# Fitting a minibinder to a bacterial DUF3870 domain-containing protein

The site on this bacterial DUF3870 domain-containing protein is a largely helical surface where hydrophobic side chains lie among acids, lysines and amides. A binder has to cover the greasy parts while leaving the polar groups access to water or to a suitable partner.

The target sequence: MYAEHTCFVVGESKSPGNNAITKKYDSFFAGFVVDMKSHEIVDVECTAMLDITVYFVHSLFIGKKMTDGDSVEQAITNRYFGSSQKALIVAFKQAQLKYCDIMNI

The starting minibinder, 89 residues long: SPSPEALADSYTPEQALDLIEQAAEGSAKVIFMGLDILEYLVAGERNHPGDPEYEAAVREGFAAFREAAKRLPPDKRPEFERRLAEIEQ

All structures and changes in binding here are computed, not measured. Each variant is made from the best binder so far, called the template, and compared with it.

## V30→A

If you make V30→A in the binder's third helix, predicted binding goes up. Valine rests against target C100 and D101, whereas alanine only grazes target L97, C100 and I105. Its neighbours gain, however: binder S27 reaches target N104 and hydrogen-bonds to the I105 backbone, and binder K29 meets target T67. The smaller side chain probably lets this region settle closer. The edit is carried forward.

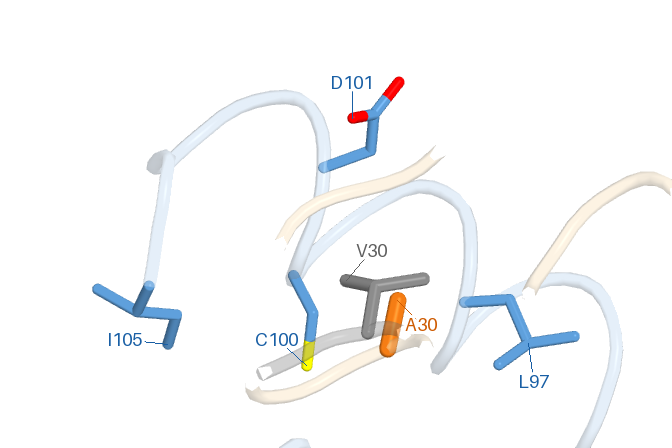
V30→A, with the old side chain in gray, the new one in orange, and target L97, C100, D101 and I105 in blue. Only one of the repeated predictions is pictured each time, with dashes for its possible hydrogen bonds; the text counts only contacts that most of the models share.

## L7→I, Y11→R and S27→N

The likely effect of L7→I, Y11→R and S27→N is much weaker predicted binding. In the template, L7 lies against target E73, Y11 covers target I89 and V90, and S27 hydrogen-bonds to the target backbone at C100 and I105. The variant cannot be placed reliably. Arginine may suit the hydrophobic pair poorly, but any of the three edits could be responsible.

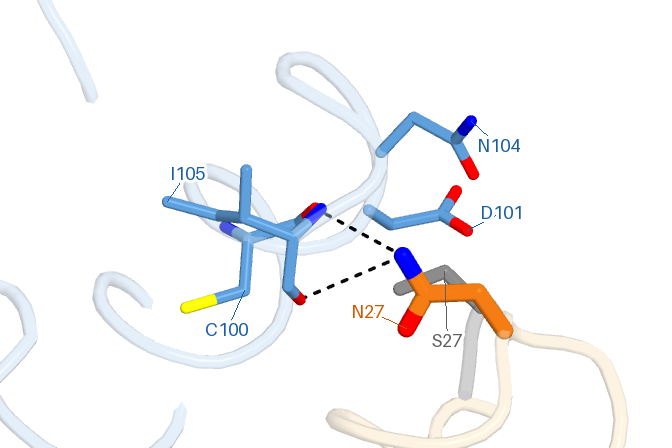
S27→N beside target C100, D101, N104 and I105.

## L19→Y

Carrying L19→Y, the binder is predicted to fall far short of the template. This leucine projects from the second helix onto target Q94 and L97. With tyrosine, no dependable binding mode emerges, which suggests that a long, flat ring is the wrong shape for this spot.

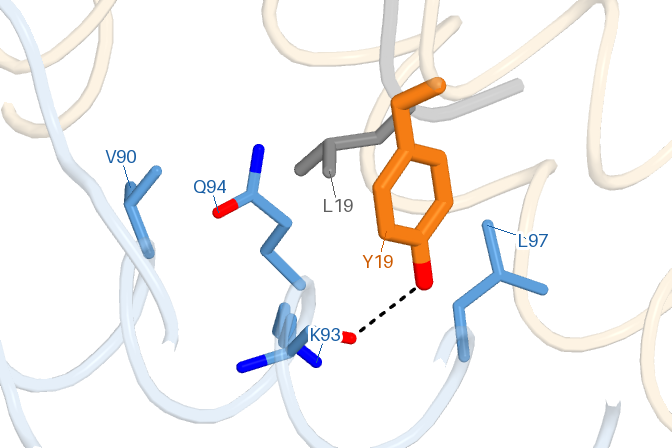
L19→Y with target V90, K93, Q94 and L97.

## D9→S, Q15→N and L19→F

For D9→S, Q15→N and L19→F together, computed binding moves sharply downward. In the template, the D9 backbone hydrogen-bonds to target K86, and Q15 to target S13 and the K14 backbone. The new arrangement is uncertain. Another ring at binder position 19 is a reasonable suspect, though the shorter amide at 15 could also miss its partners.

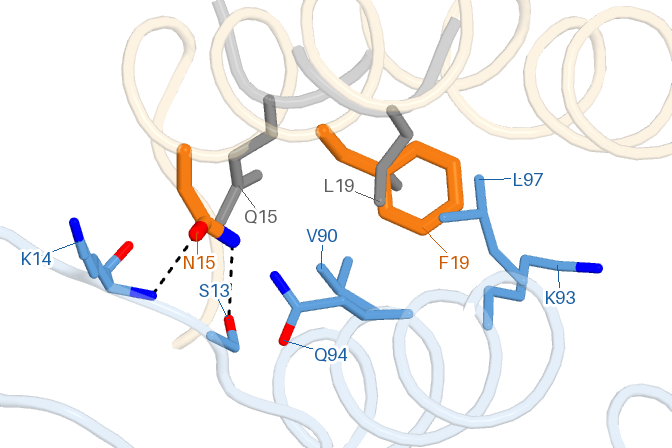
Q15→N and L19→F near target S13, K14, V90, K93, Q94 and L97.

## S1→G

With S1→G, predicted binding holds about level. The binder's first residue touches target D70 as serine and only brushes it as glycine. That contact seems to contribute little, as is common at a chain end. The template keeps serine.

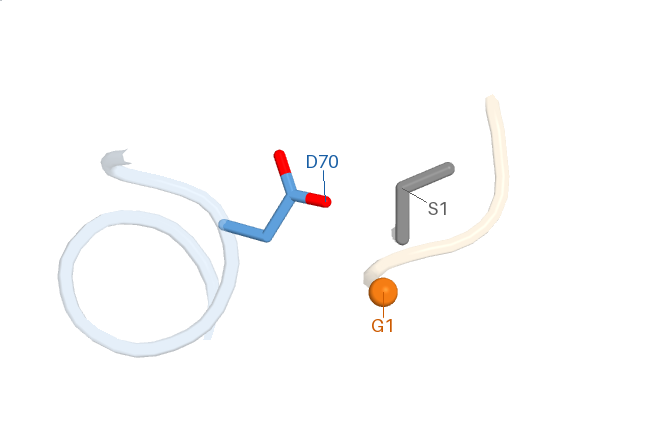
S1→G next to target D70.

## Y11→W, E14→V and M33→W

Set against the template, the variant with Y11→W, E14→V and M33→W is far inferior in modelled binding. E14 hardly reaches target P16, but Y11 sits on target I89 and V90, and M33 fits among target T67, K93, Q96 and L97. Two bulky indoles may crowd these sites, although there is no trustworthy structure to confirm it.

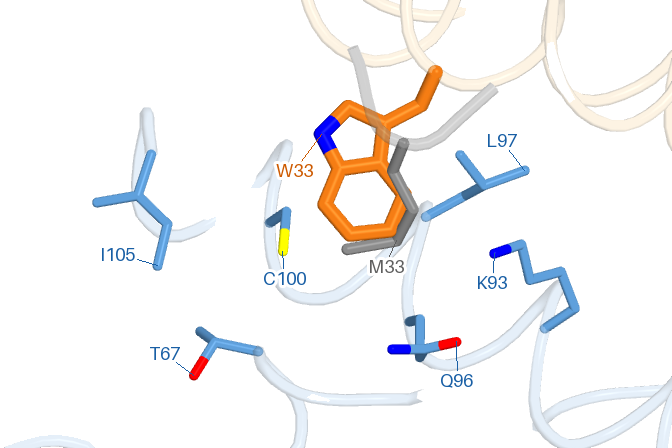
M33→W among target T67, K93, Q96, L97, C100 and I105.

## P2→N, S10→N and K29→R

Make P2→N, S10→N and K29→R, and predicted binding rises. Near the binder's N-terminus, proline's contacts with target D70, E73 and Q74 give way to a hydrogen bond from asparagine to target N78. In the first helix, S10 leans on target K86 and I89, while N10 keeps I89 and hydrogen-bonds to target E73 and T77. R29 retains most of lysine's contacts but loses a hydrogen bond to the target T67 backbone.

Elsewhere, binder L7 gains target Q74 and T77, and binder Y11 hydrogen-bonds to target E73, while binder Q15 loses its bond to target S13. The new polar network plausibly explains the gain, since amides can both donate and accept hydrogen bonds, but no edit is tested alone. All three enter the template.

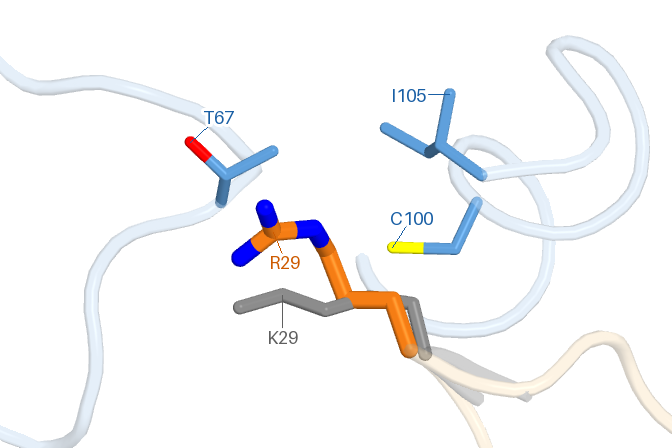
K29→R alongside target T67, C100 and I105.

## L19→I

The effect of L19→I is that modelled binding gets much weaker. Leucine now spans target K93, Q94 and L97, whereas isoleucine keeps only K93. Binder N2, Q22 and S27 also each lose a hydrogen bond to the target. The two side chains have the same size, so moving the branch toward the backbone probably spoils the fit and shifts the binder.

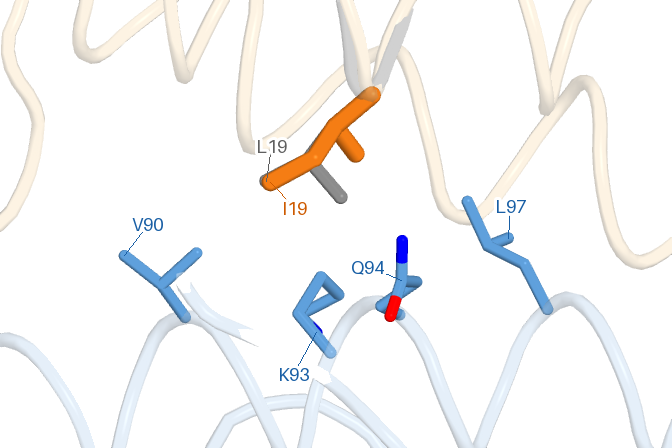
L19→I facing target V90, K93, Q94 and L97.

## Y40→K

The binder carrying Y40→K far outperforms the template in predicted binding. Tyrosine, on the third helix, hydrogen-bonds to target D70. Lysine forms salt bridges with both D70 and E73, which lie about a turn apart on the target helix. Pairing with both acids apparently outweighs the like charges that now come close: binder K40 with target K93, and binder D36 with target D70. The edit is kept.

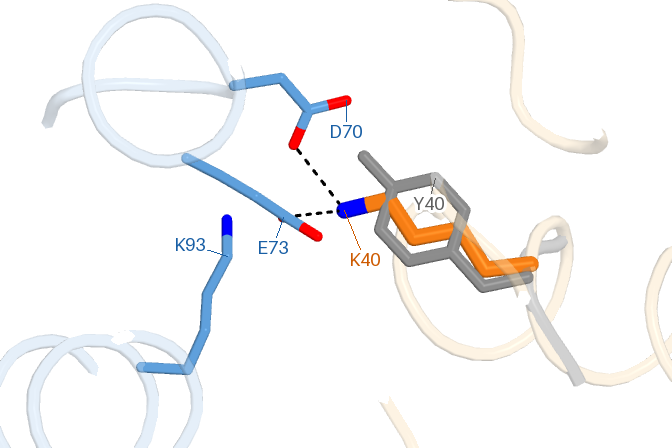
Y40→K with target D70, E73 and K93.

## G26→I

For G26→I, the predicted direction is steeply downward. This glycine, in the loop between the binder's second and third helices, only skims target D101, and the variant has no reliable placement. So slight a contact does not explain the loss. The loop may need glycine's backbone freedom, or lack room for a branched side chain.

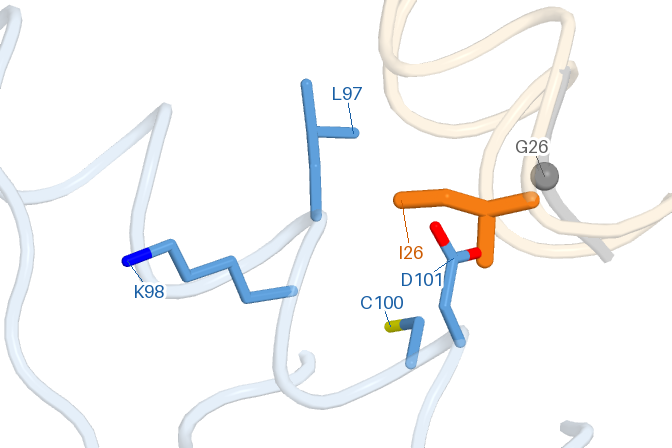
G26→I laid onto the template's pose, near target L97, K98, C100 and D101.

## L7→T

With L7→T, modelled binding worsens greatly. From the first helix, leucine lies across target D70, E73, Q74 and T77, while threonine reaches only E73. Even polar residues offer carbon surfaces to rest on, and threonine is probably too short to cover them.

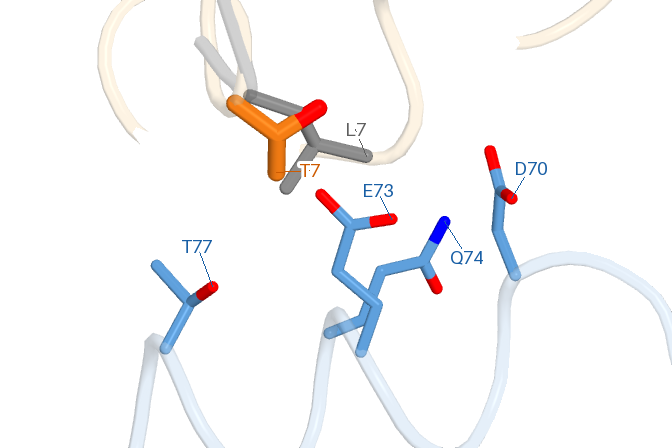
L7→T opposite target D70, E73, Q74 and T77.

## Y11→I

Compared with the template, the Y11→I variant is computed to bind far less well. This loop tyrosine hydrogen-bonds to target E73 and also contacts target I89, V90 and K93. The variant's contacts are uncertain, but isoleucine has neither the ring nor the hydroxyl, and presumably cannot serve both the hydrophobic patch and the acid.

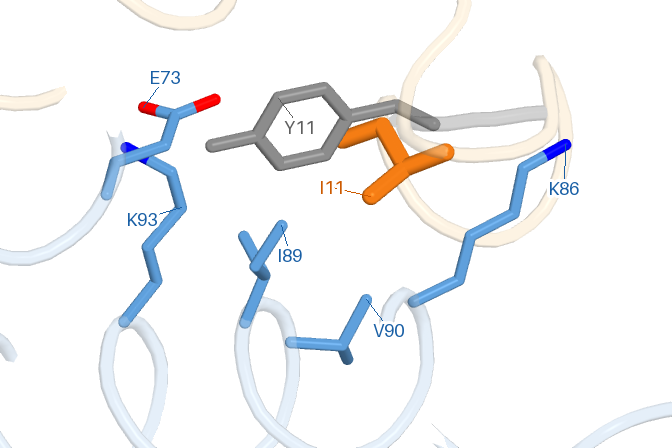
Y11→I amid target E73, K86, I89, V90 and K93.

## D9→Y, A23→W and R29→I

If you combine D9→Y, A23→W and R29→I, predicted binding drops steeply. In the template, D9 bonds through its backbone to target K86, A23 abuts target L97, and R29 lies along target T67, C100 and I105. No convincing complex results. Tryptophan may not fit where a methyl group suffices, but its effect cannot be separated from the others.

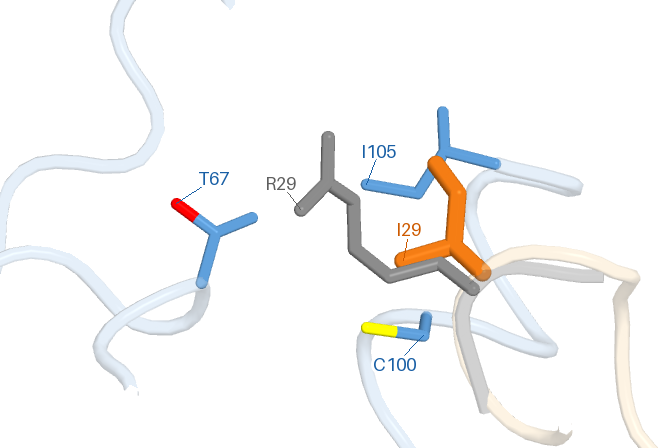
R29→I laid onto the template's pose, with target T67, C100 and I105.

## N10→V, L19→V and A30→R

N10→V, L19→V and A30→R are expected to weaken binding greatly. The variant's position on the target is unresolved, and each edit has a possible cost. V10 cannot reproduce asparagine's hydrogen bonds to target E73 and T77. V19 has less reach toward target K93, Q94 and L97, and R30 adds bulk where trimming helped.

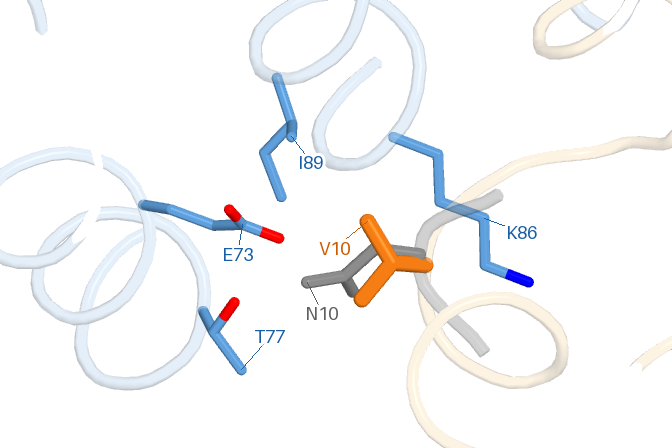
N10→V near target E73, T77, K86 and I89.

## N10→L, S27→P and K40→R

Bearing N10→L, S27→P and K40→R, the binder underperforms the template by a wide predicted margin. L10 trades hydrogen bonds to target E73 and T77 for contact with K86, I89 and V90. P27 still touches the target's C-terminal end but makes none of serine's hydrogen bonds. R40 pairs with target E73 alone.

Binder L7 also loses target D70, E73 and Q74, although binder Q15 regains bonds to target S13 and K14. The losses apparently outweigh the new contacts, but no single edit can be blamed.

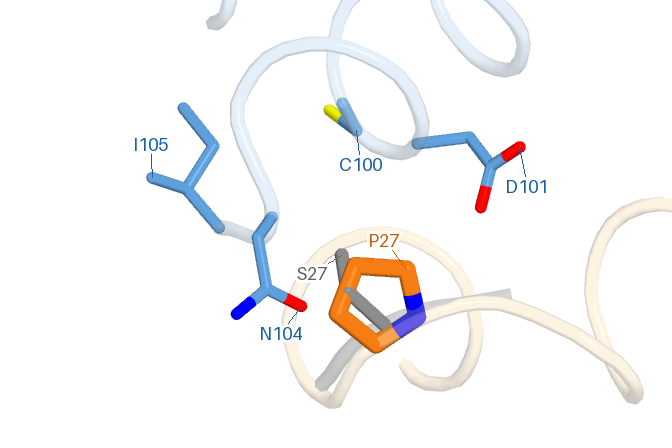
S27→P beside target C100, D101, N104 and I105.

## L19→V

For L19→V alone, computed binding heads sharply downward. Leucine's contacts with target K93, Q94 and L97 give way to no well-defined arrangement. Valine is shorter and, like isoleucine, branches next to the backbone. Together with the aromatic replacements, this suggests that the site selects for leucine's shape. The template is unchanged.

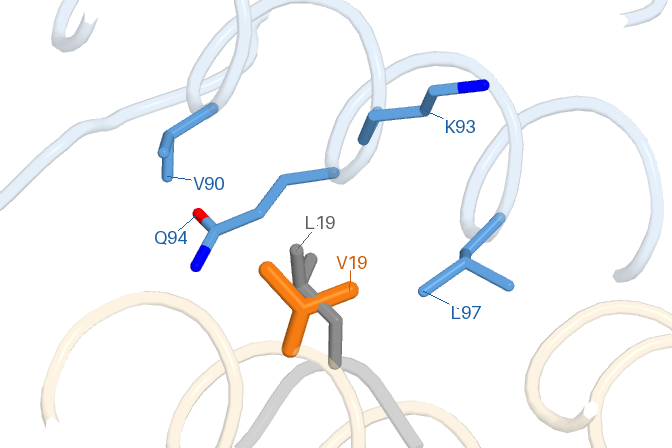
L19→V with target V90, K93, Q94 and L97.

## The design with P2→N, S10→N, K29→R, V30→A and Y40→K

The best design carries these five edits. It has a confidently modelled interface and is predicted to bind far better than the starting minibinder.

Its sequence: SNSPEALADNYTPEQALDLIEQAAEGSARAIFMGLDILEKLVAGERNHPGDPEYEAAVREGFAAFREAAKRLPPDKRPEFERRLAEIEQ

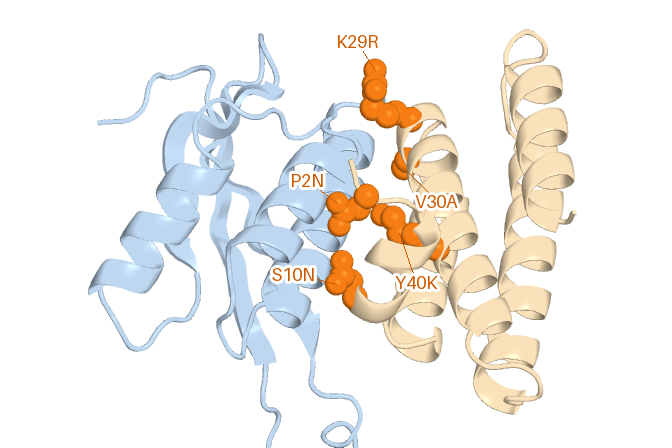
The final complex, with the target in pale blue, the binder in pale orange, and side chains that differ from the start as orange spheres.

## What this target wants from a binder

The predictions favor three closely fitted binder side chains: leucine at 19 against target K93, Q94 and L97; tyrosine at 11, covering target I89 and V90 while bonding to E73; and leucine at 7 across the target helix from D70 to T77. Every single replacement tried at these positions is predicted to be very costly.

In the models, target D70 and E73 are best served by lysine at binder position 40, which reaches both. Asparagines at binder positions 2 and 10 add hydrogen bonds along the same target helix, though they are supported only as a set with R29. At the target's C-terminal end, the models prefer a compact binder segment, with glycine at 26, alanine at 30, and serine at 27 bonding to the target backbone.

The predictions argue against rings or β-branched side chains at binder position 19, shorter side chains at 7 and 11, and bulk at 26 or 30. They also suggest caution in exchanging hydrogen bonds for hydrophobic contact on this partly polar surface.